Engineer: How does a nanobody grip a largely helical surface where acids and polar groups, comfortable in water, lie beside a modest hydrophobic patch? The target is a helix-turn-helix transcriptional regulator from Microvirga.

Target sequence: MMLTHQKLWQAIDTVAENCSLTASGLARKCGLDATTFNASKRISPDGRERWPSTETLSKVLEVAGMDLVAFGELVNSLPENPKPQPQKRRREIVQEAAKA

Starting nanobody: QVQLQESGGGLVEAGGSLRLSCLGSGLTSSLTSMGWFRQAPGKEREFVASIIIRIGFTNYADSVKGRFTISRDNAKNTVYLQMSSLKPEDTAVYYCAGFISGGNRVWGQGTQVTVSS

The predicted pose of the binder on its target:
């Protein structure tokens, strides 16, 4: 089972919800800037995936009262977004736009 | 779509017990956690308890710790709130809530719990 950017952030969102906190509420409880967990901060302007530091993750787990074993089980339990069907890839979208 | 339906509310004497149920229907595989909130007249809805469905990890408001227990039956798509040692201040409408992958929350219609002194 592979840890992915998607699964990690979904797990953090699930932790926040289980604590009855917004993303900004969780960030504040962790002693971080309120925007730290905003969706806009999860991908850099150049399209690079942004991952929380291990220090940040440690603070999230402390707020949640959750150990690494439980967090790992949570991550492994989360579904991955379905991949686009192979026949409907980027090339097909470009061809349809060009017809217009 | 996920729909949530609460049941089990009613009138109970102080010191008594009730068990609330929340039945999920529809795309319940999309639920990552479920929980209970309550709202007394003239107050904001407040968190009571929650459970991460797939791993059974629970969280409780301080005011109910040791008195209320949340549990799940994944085969029945049902979450329970066992309430014990009830107090008049537990009187509220209790709402089931579900957290769906992607950040959306869904609510049930609520069930009234009234604790008489």
């Amino acid at each position: 089972m592979m840890l992915t950017h998607q699964k990690l952030w979904q797990a953090i969102d699930t932790v926040a919800e289980n604590c009855s906190l917004t993303a900004s509420g969780l960030a504040r409880k962790c002693g971080l800037d309120a925007t730290t967990f905003n969706a806009s901060k999860r991908i850099s302007p150049d399209g690079r995936e942004r991952w929380p530091s291990t220090e940040t993750l440690s603070k999230v787990l402390e707020v949640a009262g959750m150990d690494l074993v439980a967090f790992g089980e949570l991550v492994n339990s989360l579904p991955e977004n379905p991949k686009p069907q192979p026949q409907k890839r980027r090339r097909e979208i470009v061809q349809e736009a060009a017809k217009a | 779509q996920v729909q949530l339906q609460e049941s089990g509310g009613g009138l109970v004497e102080a010191g008594g017990s009730l068990r609330l149920s929340c039945l999920g229907s529809g795309l319940t595989s999309s639920l990552t956690s479920m929980g209970w909130f309550r709202q007394a007249p003239g107050k904001e809805r407040e968190f009571v308890a929650s459970i991460i469905i797939r791993i059974g990890f629970t969280n409780y408001a301080d005011s109910v710790k040791g008195r209320f227990t949340i549990s799940r039956d994944n085969a029945k798509n049902t979450v329970y709130l066992q309430m014990s040692s009830l107090k008049p201040e537990d009187t509220a409408v209790y709402y089931c809530a579900g957290f769906i992958s992607g950040g959306n929350r869904v609510w049930g219609q609520g069930t009234q719990v009234t604790v008489s002194s």

Analyst: It has to replace that water with well-placed polar partners and cover the patch. All structures and outcomes here are computed, not measured. Numbering runs sequentially along each chain, without an antibody scheme. Each mutant is compared with the parent, the best design so far.

Engineer: Would you expect I55Y, in CDR2, to bind less well than the parent?

Analyst: Yes, far weaker binding is expected. The binder's Ile55 rests against the target's Glu73 and Leu74, whereas the mutant has no dependable pose. An aromatic ring may fit poorly where a compact, branched chain sits.

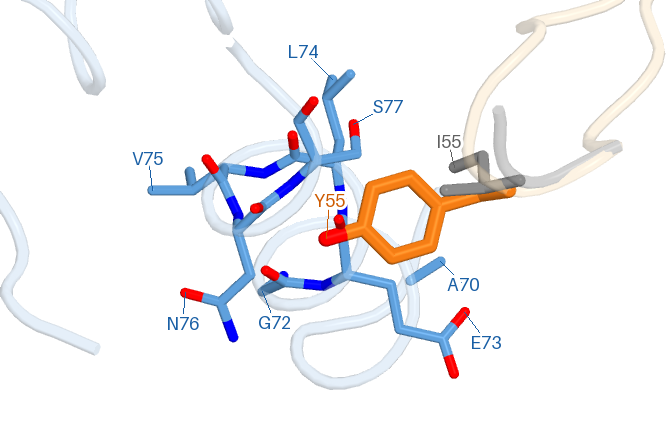
I55Y laid onto the parent's pose near target Glu73 and Leu74, with the old side chain gray, the new one orange and target residues blue. The close-ups each come from a single predicted structure, whose polar contacts are dashed; only those that persist from model to model count as bonds in the text.

Engineer: True or false: S33Y in CDR1 with F57L in CDR2 binds about as well as the parent.

Analyst: False; it is predicted to bind much worse. Ser33 grazes the target's Glu17, and Phe57 covers its Gly65 and Met66. No reliable placement emerges for the mutant. Added bulk at 33 or the lost ring at 57 could be responsible.

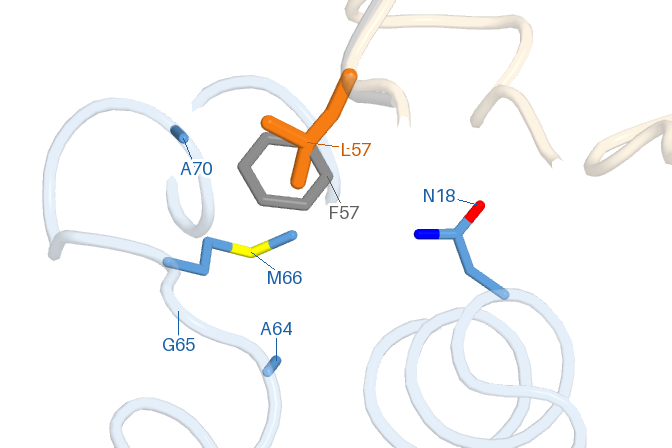
F57L laid onto the parent's pose near target Gly65 and Met66.

Engineer: With R105T in CDR3, would the binder hold on more firmly?

Analyst: No, far less firmly in the prediction. Arg105 forms a salt bridge with the target's Glu17. Short, uncharged threonine finds no lasting partner, and the pose changes. This parent may rely on that bridge for orientation.

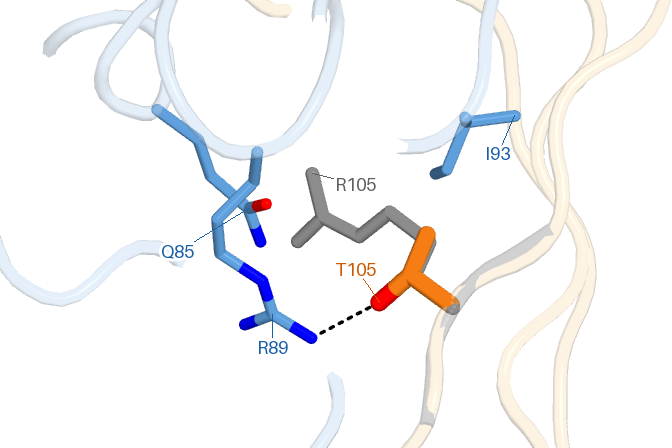
R105T with the parent laid onto the mutant's pose, near target Gln85, Arg89 and Ile93.

Engineer: Tell me whether S33R gains or loses affinity.

Analyst: It loses a lot of predicted affinity. Where serine brushed the target's Glu17, arginine lies against Asn76 and Ser77 and hydrogen-bonds to the Asn76 backbone, in a different pose. The original arrangement perhaps lacks room for so long a chain.

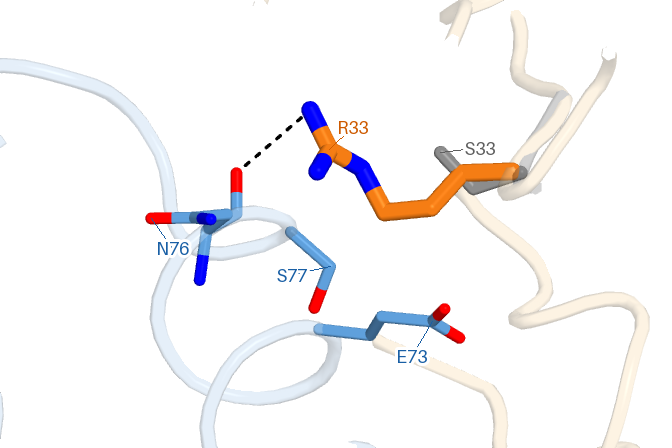
S33R with the parent laid onto the mutant's pose, near target Asn76 and Ser77.

Engineer: Would I regret ordering S50D with N59S, both in CDR2?

Analyst: Probably; modelled binding gets much worse. Ser50 and Asn59 both hydrogen-bond to the backbone of the target's Asn18, and Ser50 also bonds to its side chain. The mutant has no trustworthy pose. Burying an acid or shortening residue 59 could each disrupt that network.

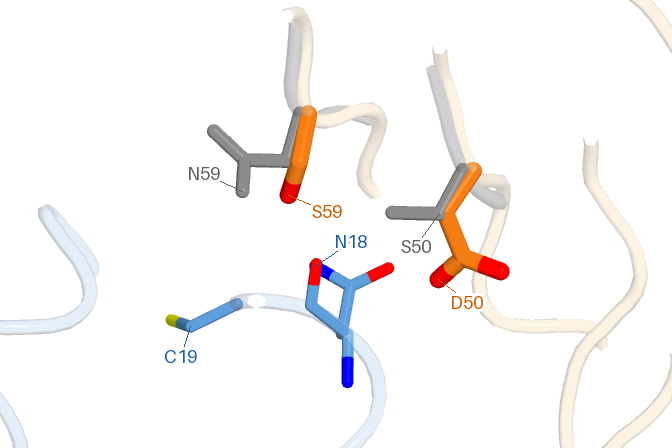
S50D and N59S laid onto the parent's pose near target Asn18 and Cys19.

Engineer: State whether S50P with S101G, in CDR3, is favorable or unfavorable.

Analyst: Strongly unfavorable, as computed. Proline cannot donate Ser50's hydrogen bonds to the target's Asn18. Ser101 has no regular partner, but glycine could loosen its loop. The pose becomes uncertain, and neither swap can be singled out.

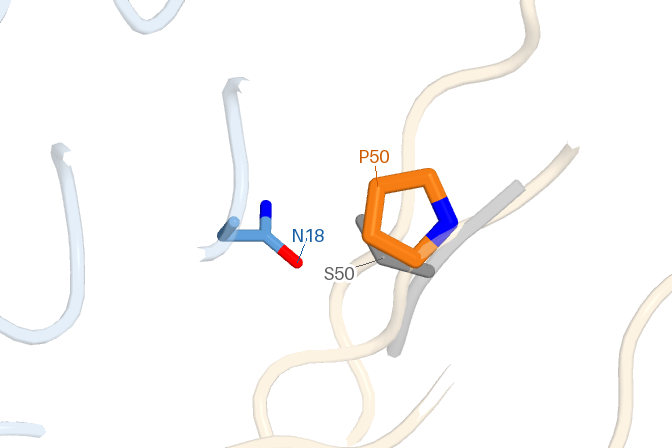
S50P laid onto the parent's pose near target Asn18.

Engineer: Would you expect I55M to bind less well?

Analyst: Yes, much weaker binding is expected. The pose changes, with methionine touching the target's Ala70 instead of Glu73 and Leu74. Together with tyrosine, this suggests that isoleucine's shape matters beyond its hydrophobicity.

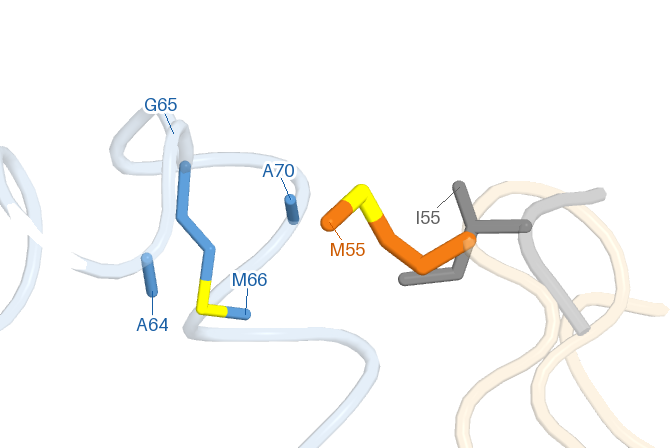
I55M with the parent laid onto the mutant's pose, near target Met66 and Ala70.

Engineer: True or false: G102P, in CDR3, binds about as well as the parent.

Analyst: False; it is predicted to bind better and becomes the parent. Glycine has no lasting contact, while proline leans on the target's Asp13 and may stiffen the loop. The binder's Asn59 also takes over from Ser50 in packing against Asn18.

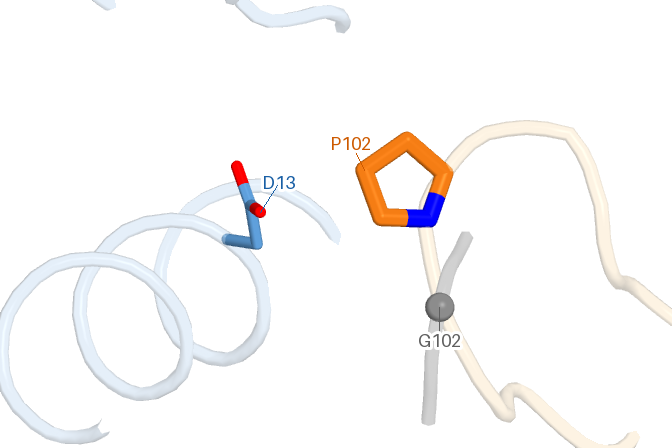
G102P with the earlier binder laid onto the mutant's pose, near target Asp13.

Engineer: With N59A, would it hold on more firmly?

Analyst: No, less firmly in the model. Alanine still touches the target's Asn18, and Ser50 regains packing there, but the hydrogen bond from 59 to that backbone disappears. Packing apparently cannot replace it.

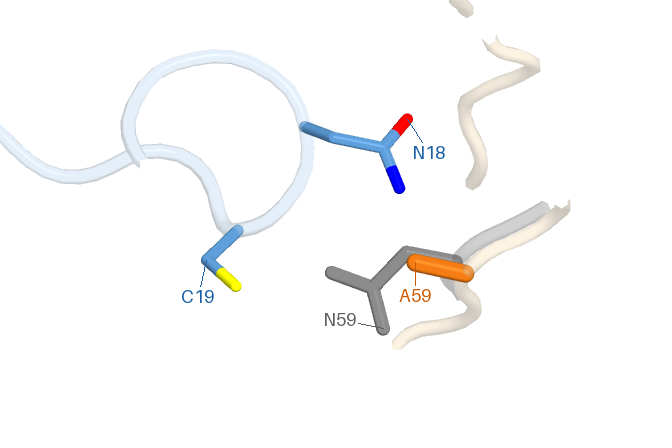
N59A near target Asn18 and Cys19.

Engineer: Does F99I, in CDR3, gain or lose affinity?

Analyst: It loses predicted affinity heavily. Phe99 spans the target's Asp13, Thr14 and Glu17; isoleucine reaches only Glu17. The binder's Gly103 backbone gains a hydrogen bond to Glu17, while Asn59 stops packing against Asn18. A broad ring seems to cover this helix better.

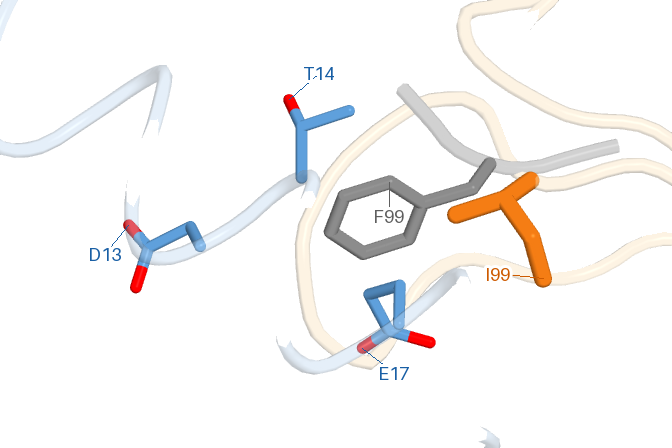
F99I near target Asp13, Thr14 and Glu17.

Engineer: Would I regret ordering S50N?

Analyst: No, modelled binding improves, and this becomes the parent. Asparagine gives up serine's bond to the target's Asn18 backbone, but keeps a side-chain hydrogen bond and adds packing there. A slightly larger neutral polar group may fill the space better.

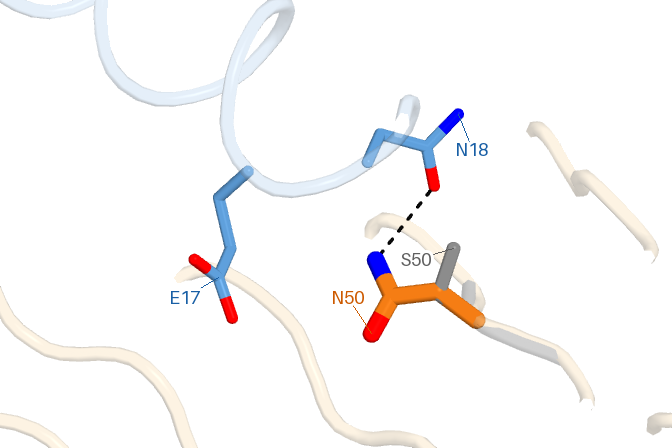
S50N near target Glu17 and Asn18.

Engineer: Is G103D, in CDR3, favorable or unfavorable?

Analyst: Strongly unfavorable, as computed. Neither glycine nor aspartate holds a contact with the target, yet the pose changes. The contacts leave this unexplained.

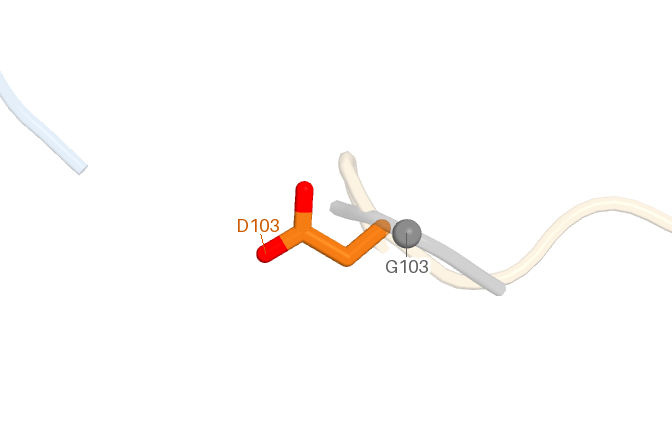
G103D with the parent laid onto the mutant's pose, with no target residue close enough to draw.

Engineer: Would you expect R105K to bind less well?

Analyst: Yes, far weaker binding is expected. Lysine keeps the charge but loses the salt bridge to the target's Glu17, and the pose changes. In this parent, arginine's reach and broader charged tip may matter.

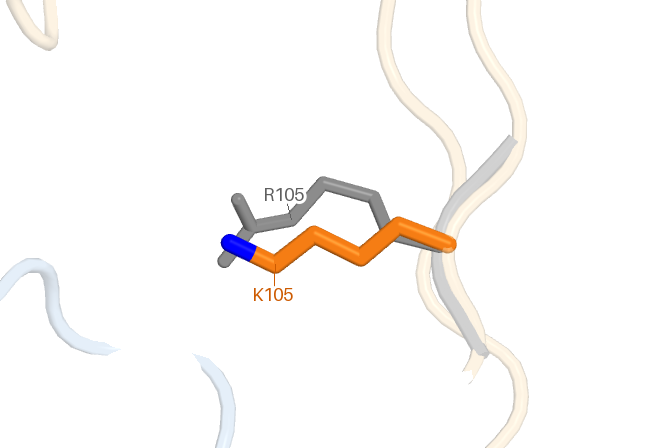
R105K with the parent laid onto the mutant's pose, with no target residue close enough to draw.

Engineer: True or false: S33N with N50S binds about as well as the parent.

Analyst: False; it is predicted to bind better, and both swaps carry forward. Asn33 hydrogen-bonds to the target's Thr14 backbone and rests against Glu17, which serine only skimmed. Ser50 trades packing on Asn18 for its old backbone bond, and Phe99 leaves Asp13. Since only S33N separates this mutant from the earlier G102P parent, a modest amide at 33 looks helpful.

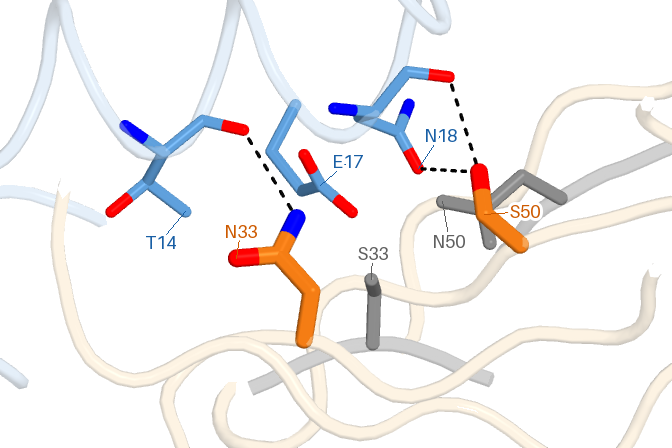
S33N and N50S near target Thr14, Glu17 and Asn18.

Engineer: With G103D and R105K together, would it hold on more firmly?

Analyst: No, about as firmly in the prediction, so the parent stays. Asp103 has no steady partner, and Lys105 keeps the bridge to the target's Glu17. The binder's Asn33 gains a hydrogen bond to Asn18, and both it and Ser50 now pack there. Each swap was costly in the previous parent, so context appears to matter.

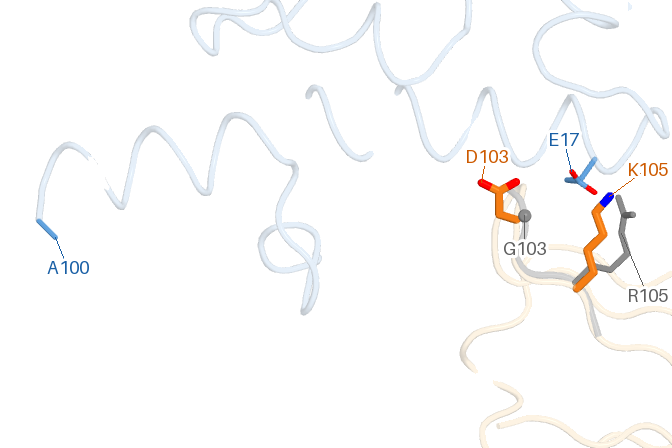
G103D and R105K near target Glu17 and Ala100.

Engineer: Does R105K alone gain or lose affinity in this parent?

Analyst: Neither; predicted affinity is about unchanged, and the parent stays. Lysine loses arginine's bridge to the target's Glu17 without evident cost. Perhaps Asn33 now steadies that helix enough to make the bridge dispensable.

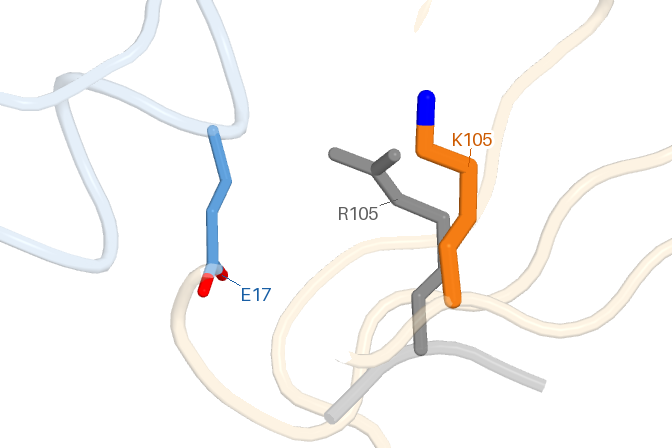
R105K near target Glu17.

Engineer: Which design is best overall?

Analyst: The starting nanobody with S33N and G102P. It is predicted to bind far better than the start, with a confidently modelled interface.

Final sequence: QVQLQESGGGLVEAGGSLRLSCLGSGLTSSLTNMGWFRQAPGKEREFVASIIIRIGFTNYADSVKGRFTISRDNAKNTVYLQMSSLKPEDTAVYYCAGFISPGNRVWGQGTQVTVSS

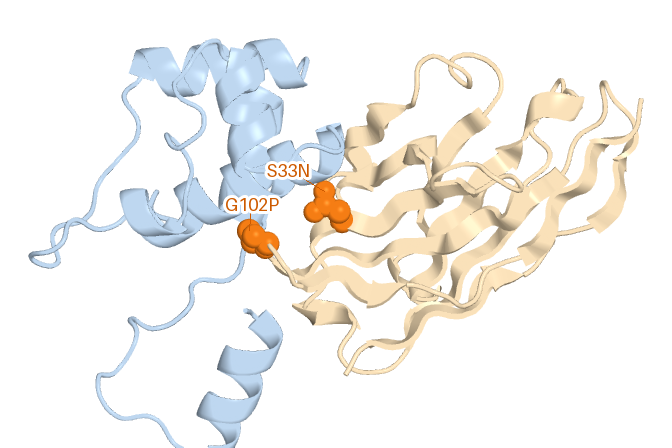
The final complex, target pale blue and binder pale orange, with side chains that differ from the start as orange spheres.

Engineer: What does this target want from a binder?

Analyst: The predictions favor neutral hydrogen bonders along its Thr14 to Asn18 stretch: asparagine at binder positions 33 and 59, and serine or asparagine at 50, though Asn50 is untested alongside Asn33. They favor Phe99 against Glu17 and Pro102 against Asp13. Arg105 is the safer partner for Glu17, with lysine tolerated only in designs carrying Asn33.

Across the rest of the site, Ile55 fits against the target's Glu73 and Leu74. The binder's Ile52 meets Thr14, Asn18 and Leu74, while Phe47 meets Ser20, Arg54 meets Ser77 and Phe57 meets Met66, though none of these is tested alone.

The predictions argue against large side chains at 33, tyrosine or methionine at 55, and losing the amide at 59 or the ring at 99. Aspartate at 103 is a risk with no predicted benefit, and aspartate or proline at 50 is suspect, although each appears only in a paired swap.